Researcher: Which surface of the target, a DUF4404 domain-containing protein from Chloroflexota, does this minibinder cover?

The target sequence is MEKNELHDLLNQLHQEIKKTKEVDDKGLALLRDLEADIAALLDRSDETFEPVKSSVFKNMSDTIVHFEVTHPTLTDQVTKISDILSGAGI

The starting binder is MSRARMARFVLNARVEAHELAGLSREEALAEFERFIERLKREYPDFTEEHAEKLRRVFRKAYDSYRRALQ

The predicted pose of the binder on its target:
Amino acid sequence: MEKNELHDLLNQLHQEIKKTKEVDDKGLALLRDLEADIAALLDRSDETFEPVKSSVFKNMSDTIVHFEVTHPTLTDQVTKISDILSGAGI
Amino acid sequence: MSRARMARFVLNARVEAHELAGLSREEALAEFERFIERLKREYPDFTEEHAEKLRRVFRKAYDSYRRALQ
């Protein structure tokens, strides 16, 4: 059940990234890194025992800082995913 | 305190847990208290309830990263 929710949110974030416009060079680099992180998270099997790389959490935090004022939908989606990952202990 | 700001603090606590995983649990917790102190100084609306949530997040993440080192 919770796997389906995370998967749905990650797909929603992926689509929001594709729609994101008017982005500076730093923002583009953050989104590129975030999209790679999303792809890796979507590819994790149920049998993955290693913790999520901390760079994923750093990239999510930096994305919030960079886009919070200008792209609230993107920020909200990253926030929701962060909450799910925290609750799941990942 | 906005939801996005608190999420950023939670994400940073998980990053700190990874960075401090080489220290003993007691030492890592002491170092994490410096992060909490910075937030208290920088954000007037940061409460002890917020701090306790971050400590819980940190402890769980630290234990996970520490176990992965072993």
């Amino acid at each position: 059940m919770e796997k389906n929710e995370l998967h749905d949110l990650l797909n929603q974030l992926h689509q929001e990234i594709k729609k994101t416009k008017e982005v500076d060079d730093k923002g583009l680099a953050l989104l590129r890194d975030l999209e790679a992180d999303i792809a890796a998270l979507l590819d994790r099997s149920d049998e993955t025992f290693e913790p999520v790389k901390s760079s994923v959490f750093k990239n999510m935090s930096d994305t919030i800082v960079h886009f919070e004022v200008t792209h609230p939908t993107l920020t909200d989606q990253v926030t929701k995913i962060s909450d799910i990952l925290s609750g799941a202990g990942i | 305190m906005s939801r996005a700001r608190m999420a950023r603090f939670v994400l940073n606590a998980r990053v700190e847990a990874h960075e401090l995983a080489g220290l003993s649990r007691e030492e890592a917790l002491a170092e994490f208290e410096r992060f909490i102190e910075r937030l208290k100084r920088e954000y007037p609306d940061f409460t002890e309830e917020h701090a306790e949530k971050l400590r819980r997040v940190f402890r769980k993440a630290y234990d996970s990263y520490r176990r992965a080192l072993q």

Modeller: It covers a mostly helical face, spanning roughly target S54 to E68 and T75 to G87, plus the loop at P51 to K53. Binder helix 1 lies along that face, and helix 3 reaches the loop. All the structures and effects we discuss come from computer prediction, not measurement.

Researcher: In the first trial, is the binder improved by A4Q+S64F?

Modeller: It appears not; predicted binding worsens sharply. A4 in helix 1 rests against target E68, while S64 in helix 3 grazes target P51. Both become bulkier, so crowding is possible, but the variant has no reliable pose to show which matters.

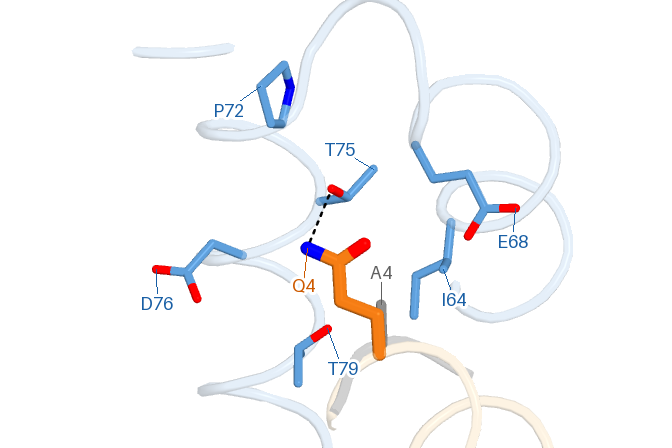
A4Q near target E68 and T79, with the old side chain gray, the new one orange and target residues blue. Each close-up shows one of several predicted models, with close polar atoms joined by dashes; a bond that most other predictions lack is treated as absent in the text.

Researcher: What happens to binding if we go with N12L+V57L?

Modeller: It is predicted to get much weaker. Leucine at 12 still touches target S61 but cannot make asparagine's hydrogen bond to it. L57 in helix 3 makes fuller contact with target S86. The lost bond is a plausible cause, though the substitutions aren't separated.

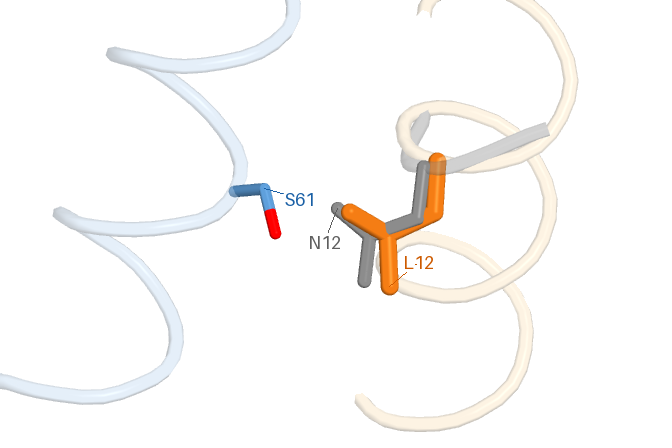
N12L beside target S61.

Researcher: Will the target be bound less tightly after E19D?

Modeller: No, more tightly, by the prediction, so E19D enters the running best. This helix 1 side chain shortens and keeps its charge. Neither version touches the target consistently, so contacts don't explain the gain.

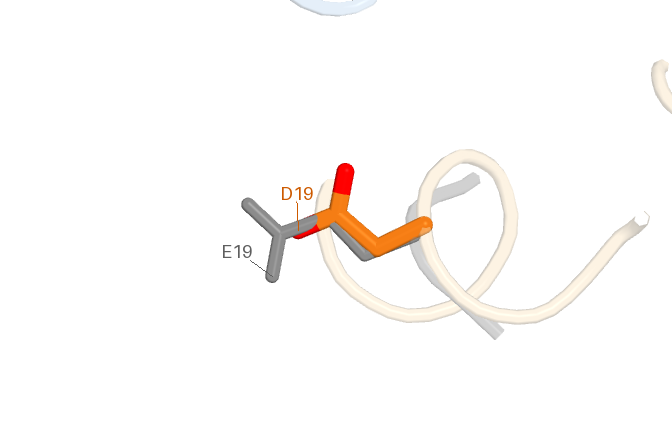
E19D, with no target residue close enough to draw.

Researcher: How would you describe the impact of L11Y on binding?

Modeller: Negligible, most likely, and we keep leucine. L11 sits mid-interface against target F57, M60, S61 and S82. The larger tyrosine meets target S54, F57 and K58 instead, and the binder shifts, with its A7 moving from target T79 to S61. The new contacts seem to offset the lost ones.

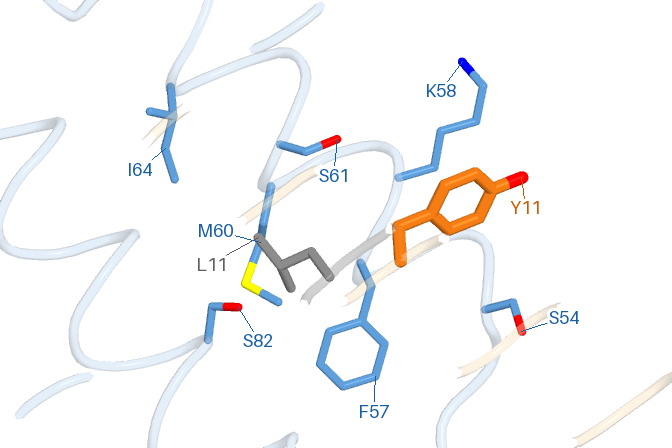
L11Y among target S54, F57, K58, M60, S61 and S82.

Researcher: Would M6F+K40R be considered an affinity-maturing change?

Modeller: Yes, predicted affinity rises, and both join E19D in the running best. Position 6 in helix 1 turns aromatic, and position 40 in helix 2 stays positive. Neither has a stable target contact before or after, so the cause and each one's share are unclear.

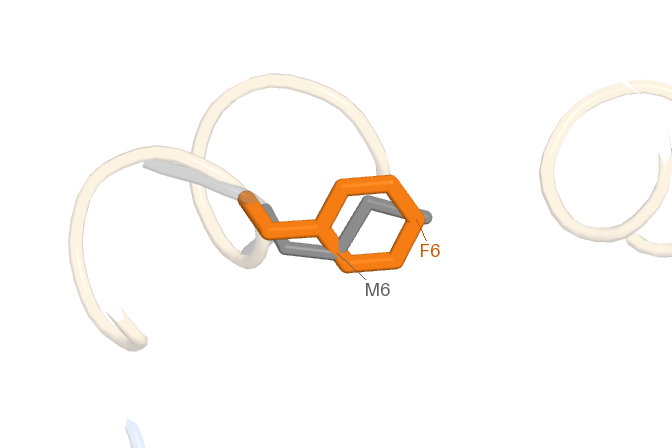
M6F, with no target residue within drawing range.

Researcher: Say whether L11H raises binding.

Modeller: It doesn't; it lowers predicted binding greatly, leaving no dependable pose. Histidine is probably too polar to replace leucine against target F57 and M60, and it offers less nonpolar surface than the tolerated tyrosine.

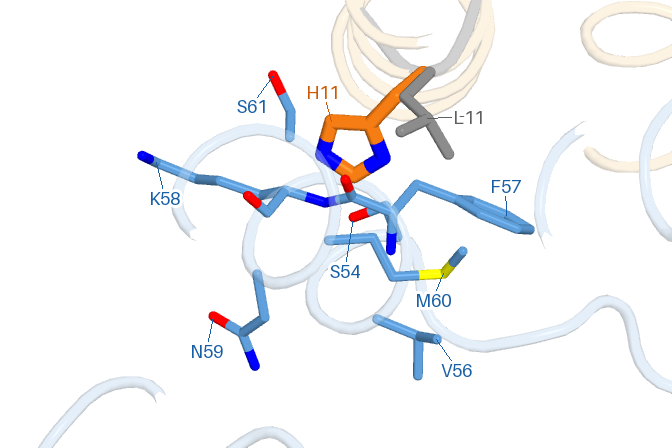
L11H laid onto the earlier design's pose, near target F57, M60 and S61.

Researcher: Is the binder improved by Y65R?

Modeller: It appears not; predicted binding drops steeply, and the model cannot place the binder with confidence. Y65 in helix 3 lies against target P51 and hydrogen-bonds to the backbone of target V52. Aromatic rings pack well on proline, which a flexible, charged arginine may not reproduce.

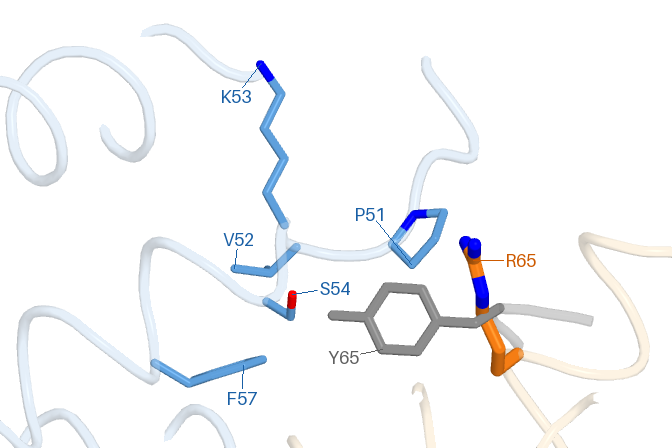
Y65R by target P51, V52 and S54.

Researcher: What happens if we go with Y65H?

Modeller: Predicted binding gets much weaker, again without a trustworthy pose. A ring alone seems insufficient. Histidine is shorter and more polar, and may be unable to cover target P51 while reaching the V52 backbone.

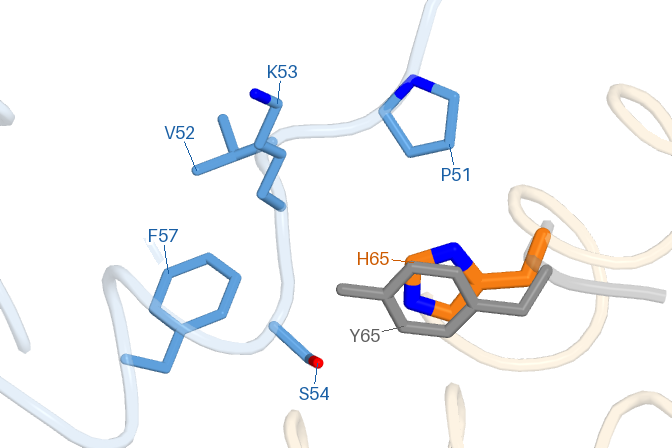
Y65H by target P51, V52 and S54.

Researcher: Will the target be bound less tightly after R8K?

Modeller: Yes, less tightly, in the model. R8 in helix 1 leans on target V65. Lysine keeps that contact, adds target I64 and forms a salt bridge with target E68. The contacts don't explain the loss, and an added charge pair is no guarantee of a gain.

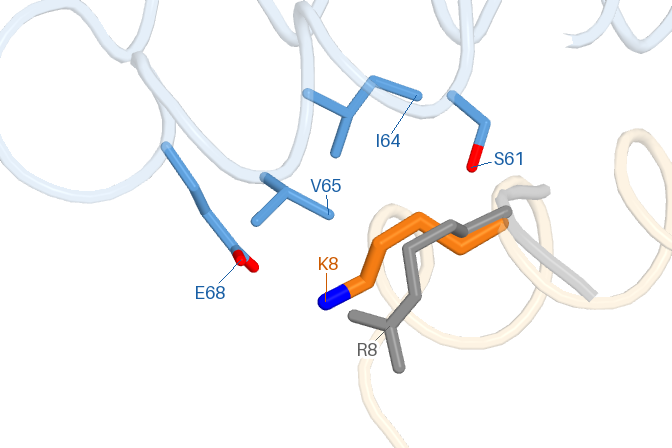
R8K near target I64, V65 and E68.

Researcher: How would you describe the impact of V15D?

Modeller: Strongly negative, most likely, with no convincing pose. V15 in helix 1 nestles against target F57 and K58. Aspartate might pair with the lysine, but stripping water from a charge beside phenylalanine probably costs more.

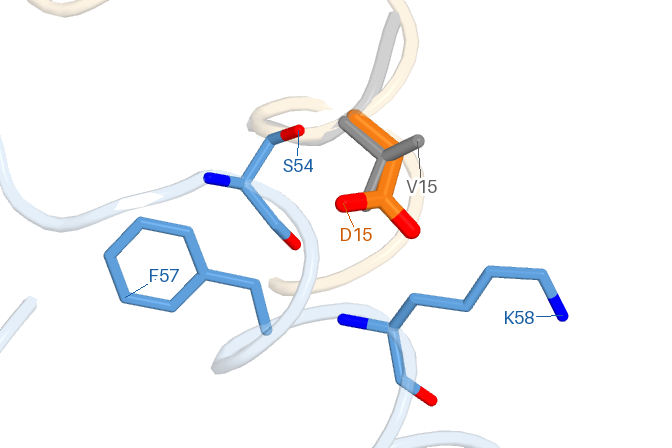
V15D laid onto the earlier design's pose, near target S54, F57 and K58.

Researcher: Would R14Q be considered affinity-maturing?

Modeller: Yes, it matures predicted affinity and is carried forward. R14 in helix 1 touches target F57 and hydrogen-bonds to the backbone of target L85 and I90. Glutamine gives up those bonds, keeps F57 and adds target S86. Binder A4 also settles against target E68, while binder K60 leaves target G89. A shorter, neutral side chain may fit this spot more easily.

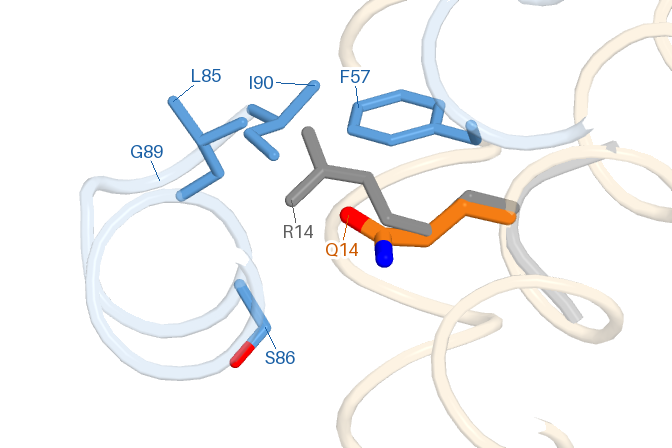
R14Q among target F57, L85, S86 and I90.

Researcher: Say whether L11Y+A68F raises binding.

Modeller: It doesn't; predicted binding falls. Tyrosine again moves toward target S54 and K58, and the pose shifts. F68 in helix 3 keeps alanine's contact with target P51 and adds target E50. L11Y alone was neutral, which casts suspicion on the bulky phenylalanine, but that was in an earlier design.

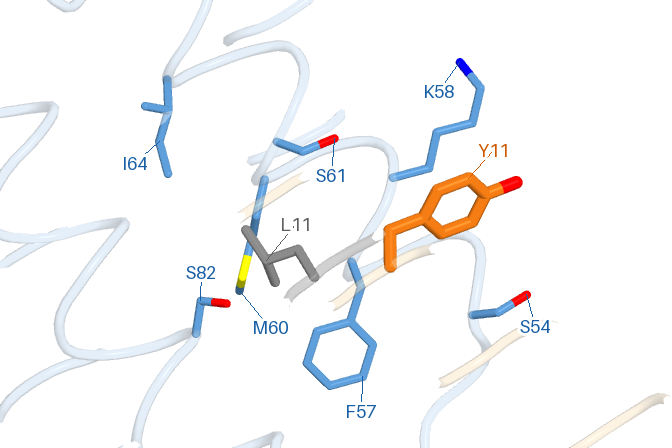
L11Y among target S54, F57, K58 and M60.

Researcher: Is the binder improved by A7G+V10R?

Modeller: It appears not; predicted binding worsens. In helix 1, glycine loosens alanine's contact with target T79. V10 only brushes target S86, whereas arginine hydrogen-bonds to target S82 and the T79 backbone and touches D83. Glycine's lost packing and poor helix preference may outweigh that, though either substitution could be responsible.

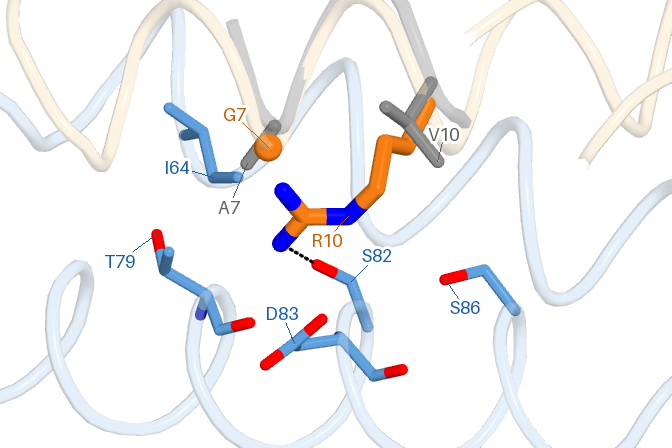
V10R and A7G near target T79, S82, D83 and S86.

Researcher: What happens if we go with L11T+K60Q?

Modeller: Binding is expected to get much weaker. Threonine hydrogen-bonds to target S61 and the F57 backbone but loses target M60 and S82. The pose shifts, breaking binder N12's bond to S61. In helix 3, K60 skims target S86 and G87, while glutamine bonds to the target L85 backbone. The new polar contacts apparently cannot replace leucine's packing, although K60Q may contribute to the loss.

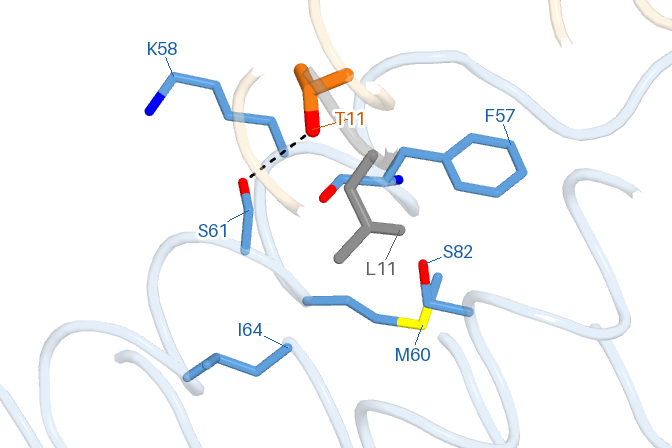
L11T among target F57, K58, M60 and S61.

Researcher: Will the target be bound less tightly after A4N?

Modeller: No, about equally tightly in the prediction, so alanine stays. Asparagine trades the contact with target E68 for one with target I64 and a hydrogen bond to target T79. It looks like an even exchange.

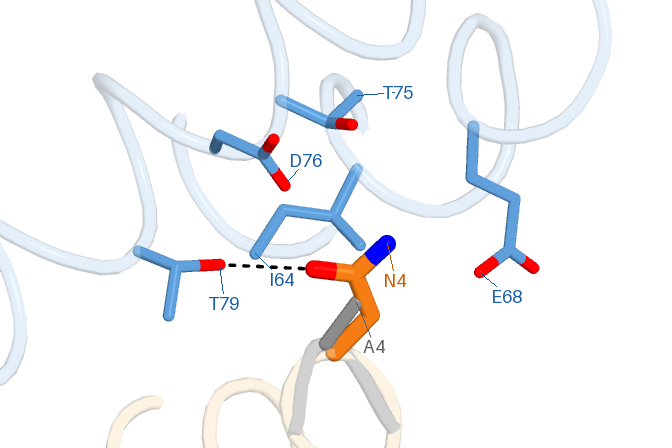
A4N near target I64, E68 and T79.

Researcher: How would you describe the impact of L11H+K60R?

Modeller: Very negative, most likely. Histidine leaves target M60, S61 and S82 for S54 and K58, bonding to the K58 backbone as the binder shifts. R60 only skims target I84 through G87. Histidine alone was already damaging, so it is the likelier cause.

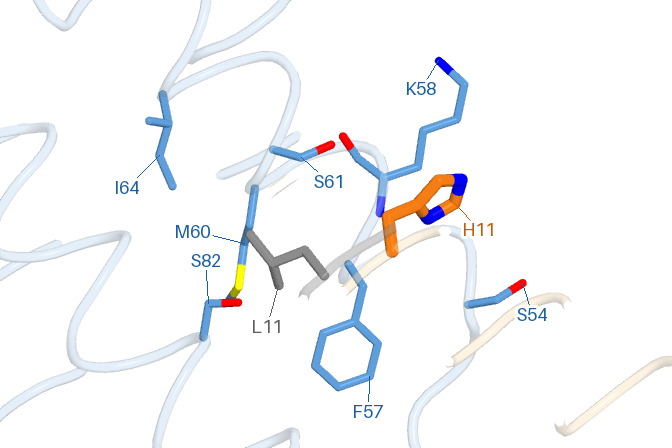
L11H among target S54, F57, K58 and M60.

Researcher: Would A7L be considered affinity-maturing?

Modeller: No, it erodes predicted affinity severely. Leucine keeps target T79 and adds target I90, but binder A4 comes away from target E68. The extra bulk may stop helix 1 from seating closely.

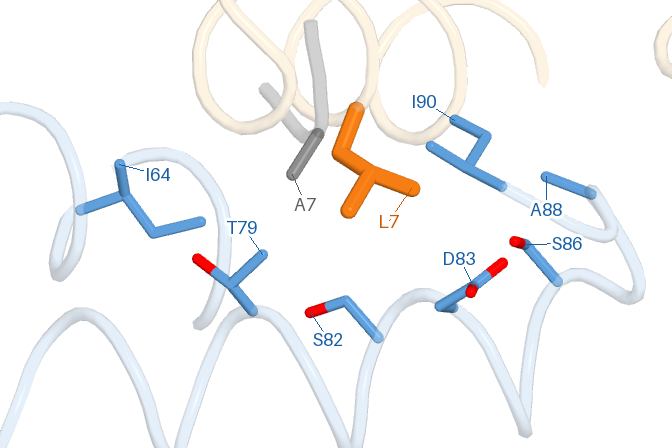
A7L near target T79, S82 and I90.

Researcher: Say whether Q14Y+Y65R raises binding.

Modeller: It doesn't; predicted binding is far lower. Y14 keeps target F57 but loses S86. R65 hardly reaches target P51 and loses the S54 contact and V52 backbone bond. The pose shifts, and binder H18 loses its hydrogen bond to target S54. Y65R was very harmful alone, so Q14Y can't be judged here.

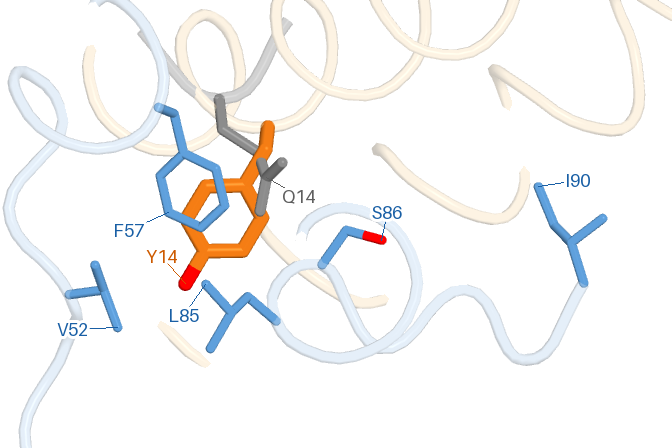
Q14Y near target F57, L85 and S86.

Researcher: Is the binder improved by V10A+L11K?

Modeller: It appears not; predicted binding worsens greatly, with no credible pose. Alanine trims a marginal contact with target S86, while lysine puts a charge where leucine meets target F57 and M60. I suspect the lysine, though it isn't isolated.

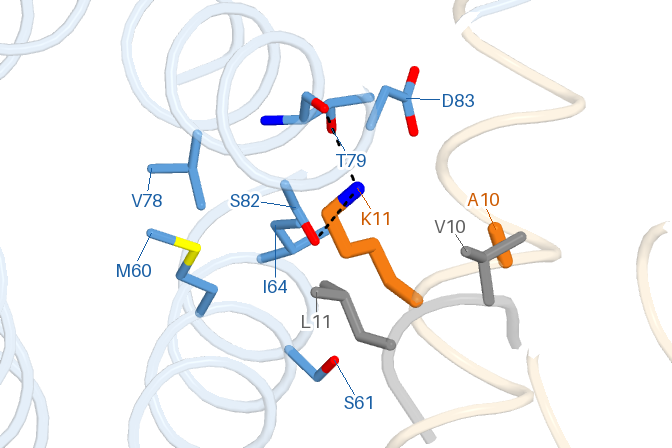
L11K and V10A near target M60, S61, T79 and S82.

Researcher: Which design is best overall?

Modeller: The one carrying M6F+R14Q+E19D+K40R. It has a confidently modelled interface and is predicted to bind far better than the start, although only position 14 of these steadily touches the target.

Its sequence is MSRARFARFVLNAQVEAHDLAGLSREEALAEFERFIERLRREYPDFTEEHAEKLRRVFRKAYDSYRRALQ

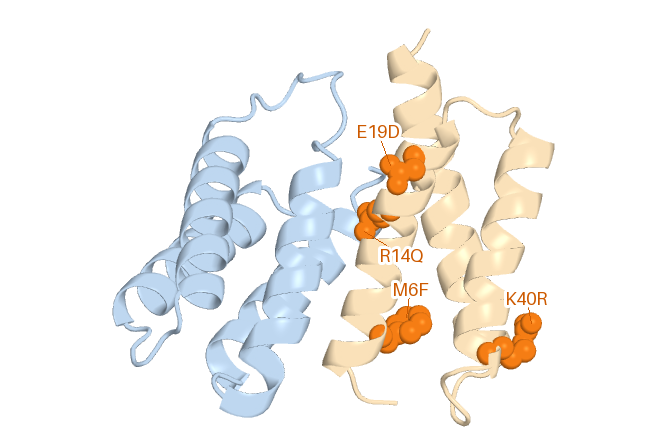
The final complex, with the target pale blue, the binder pale orange and side chains that differ from the start as orange spheres.

Researcher: What does this target want from a binder?

Modeller: The predictions favor nonpolar packing around target F57, from binder L11 and V15, and tyrosine at 65 against the target's P51 loop. Tyrosine is tolerated at 11, with a shifted pose. They favor alanine at 7, alanine or asparagine at 4, arginine over lysine at 8, and glutamine over arginine at 14. The best design also keeps hydrogen bonds from binder N12 and H18 to target S61 and S54, and a salt bridge from binder R3 to target D83.

They argue against histidine at 11, and probably threonine or lysine there too, as well as aspartate at 15, leucine at 7, and arginine or histidine at 65. Extra hydrogen bonds or salt bridges are not worth pursuing at the expense of that packing.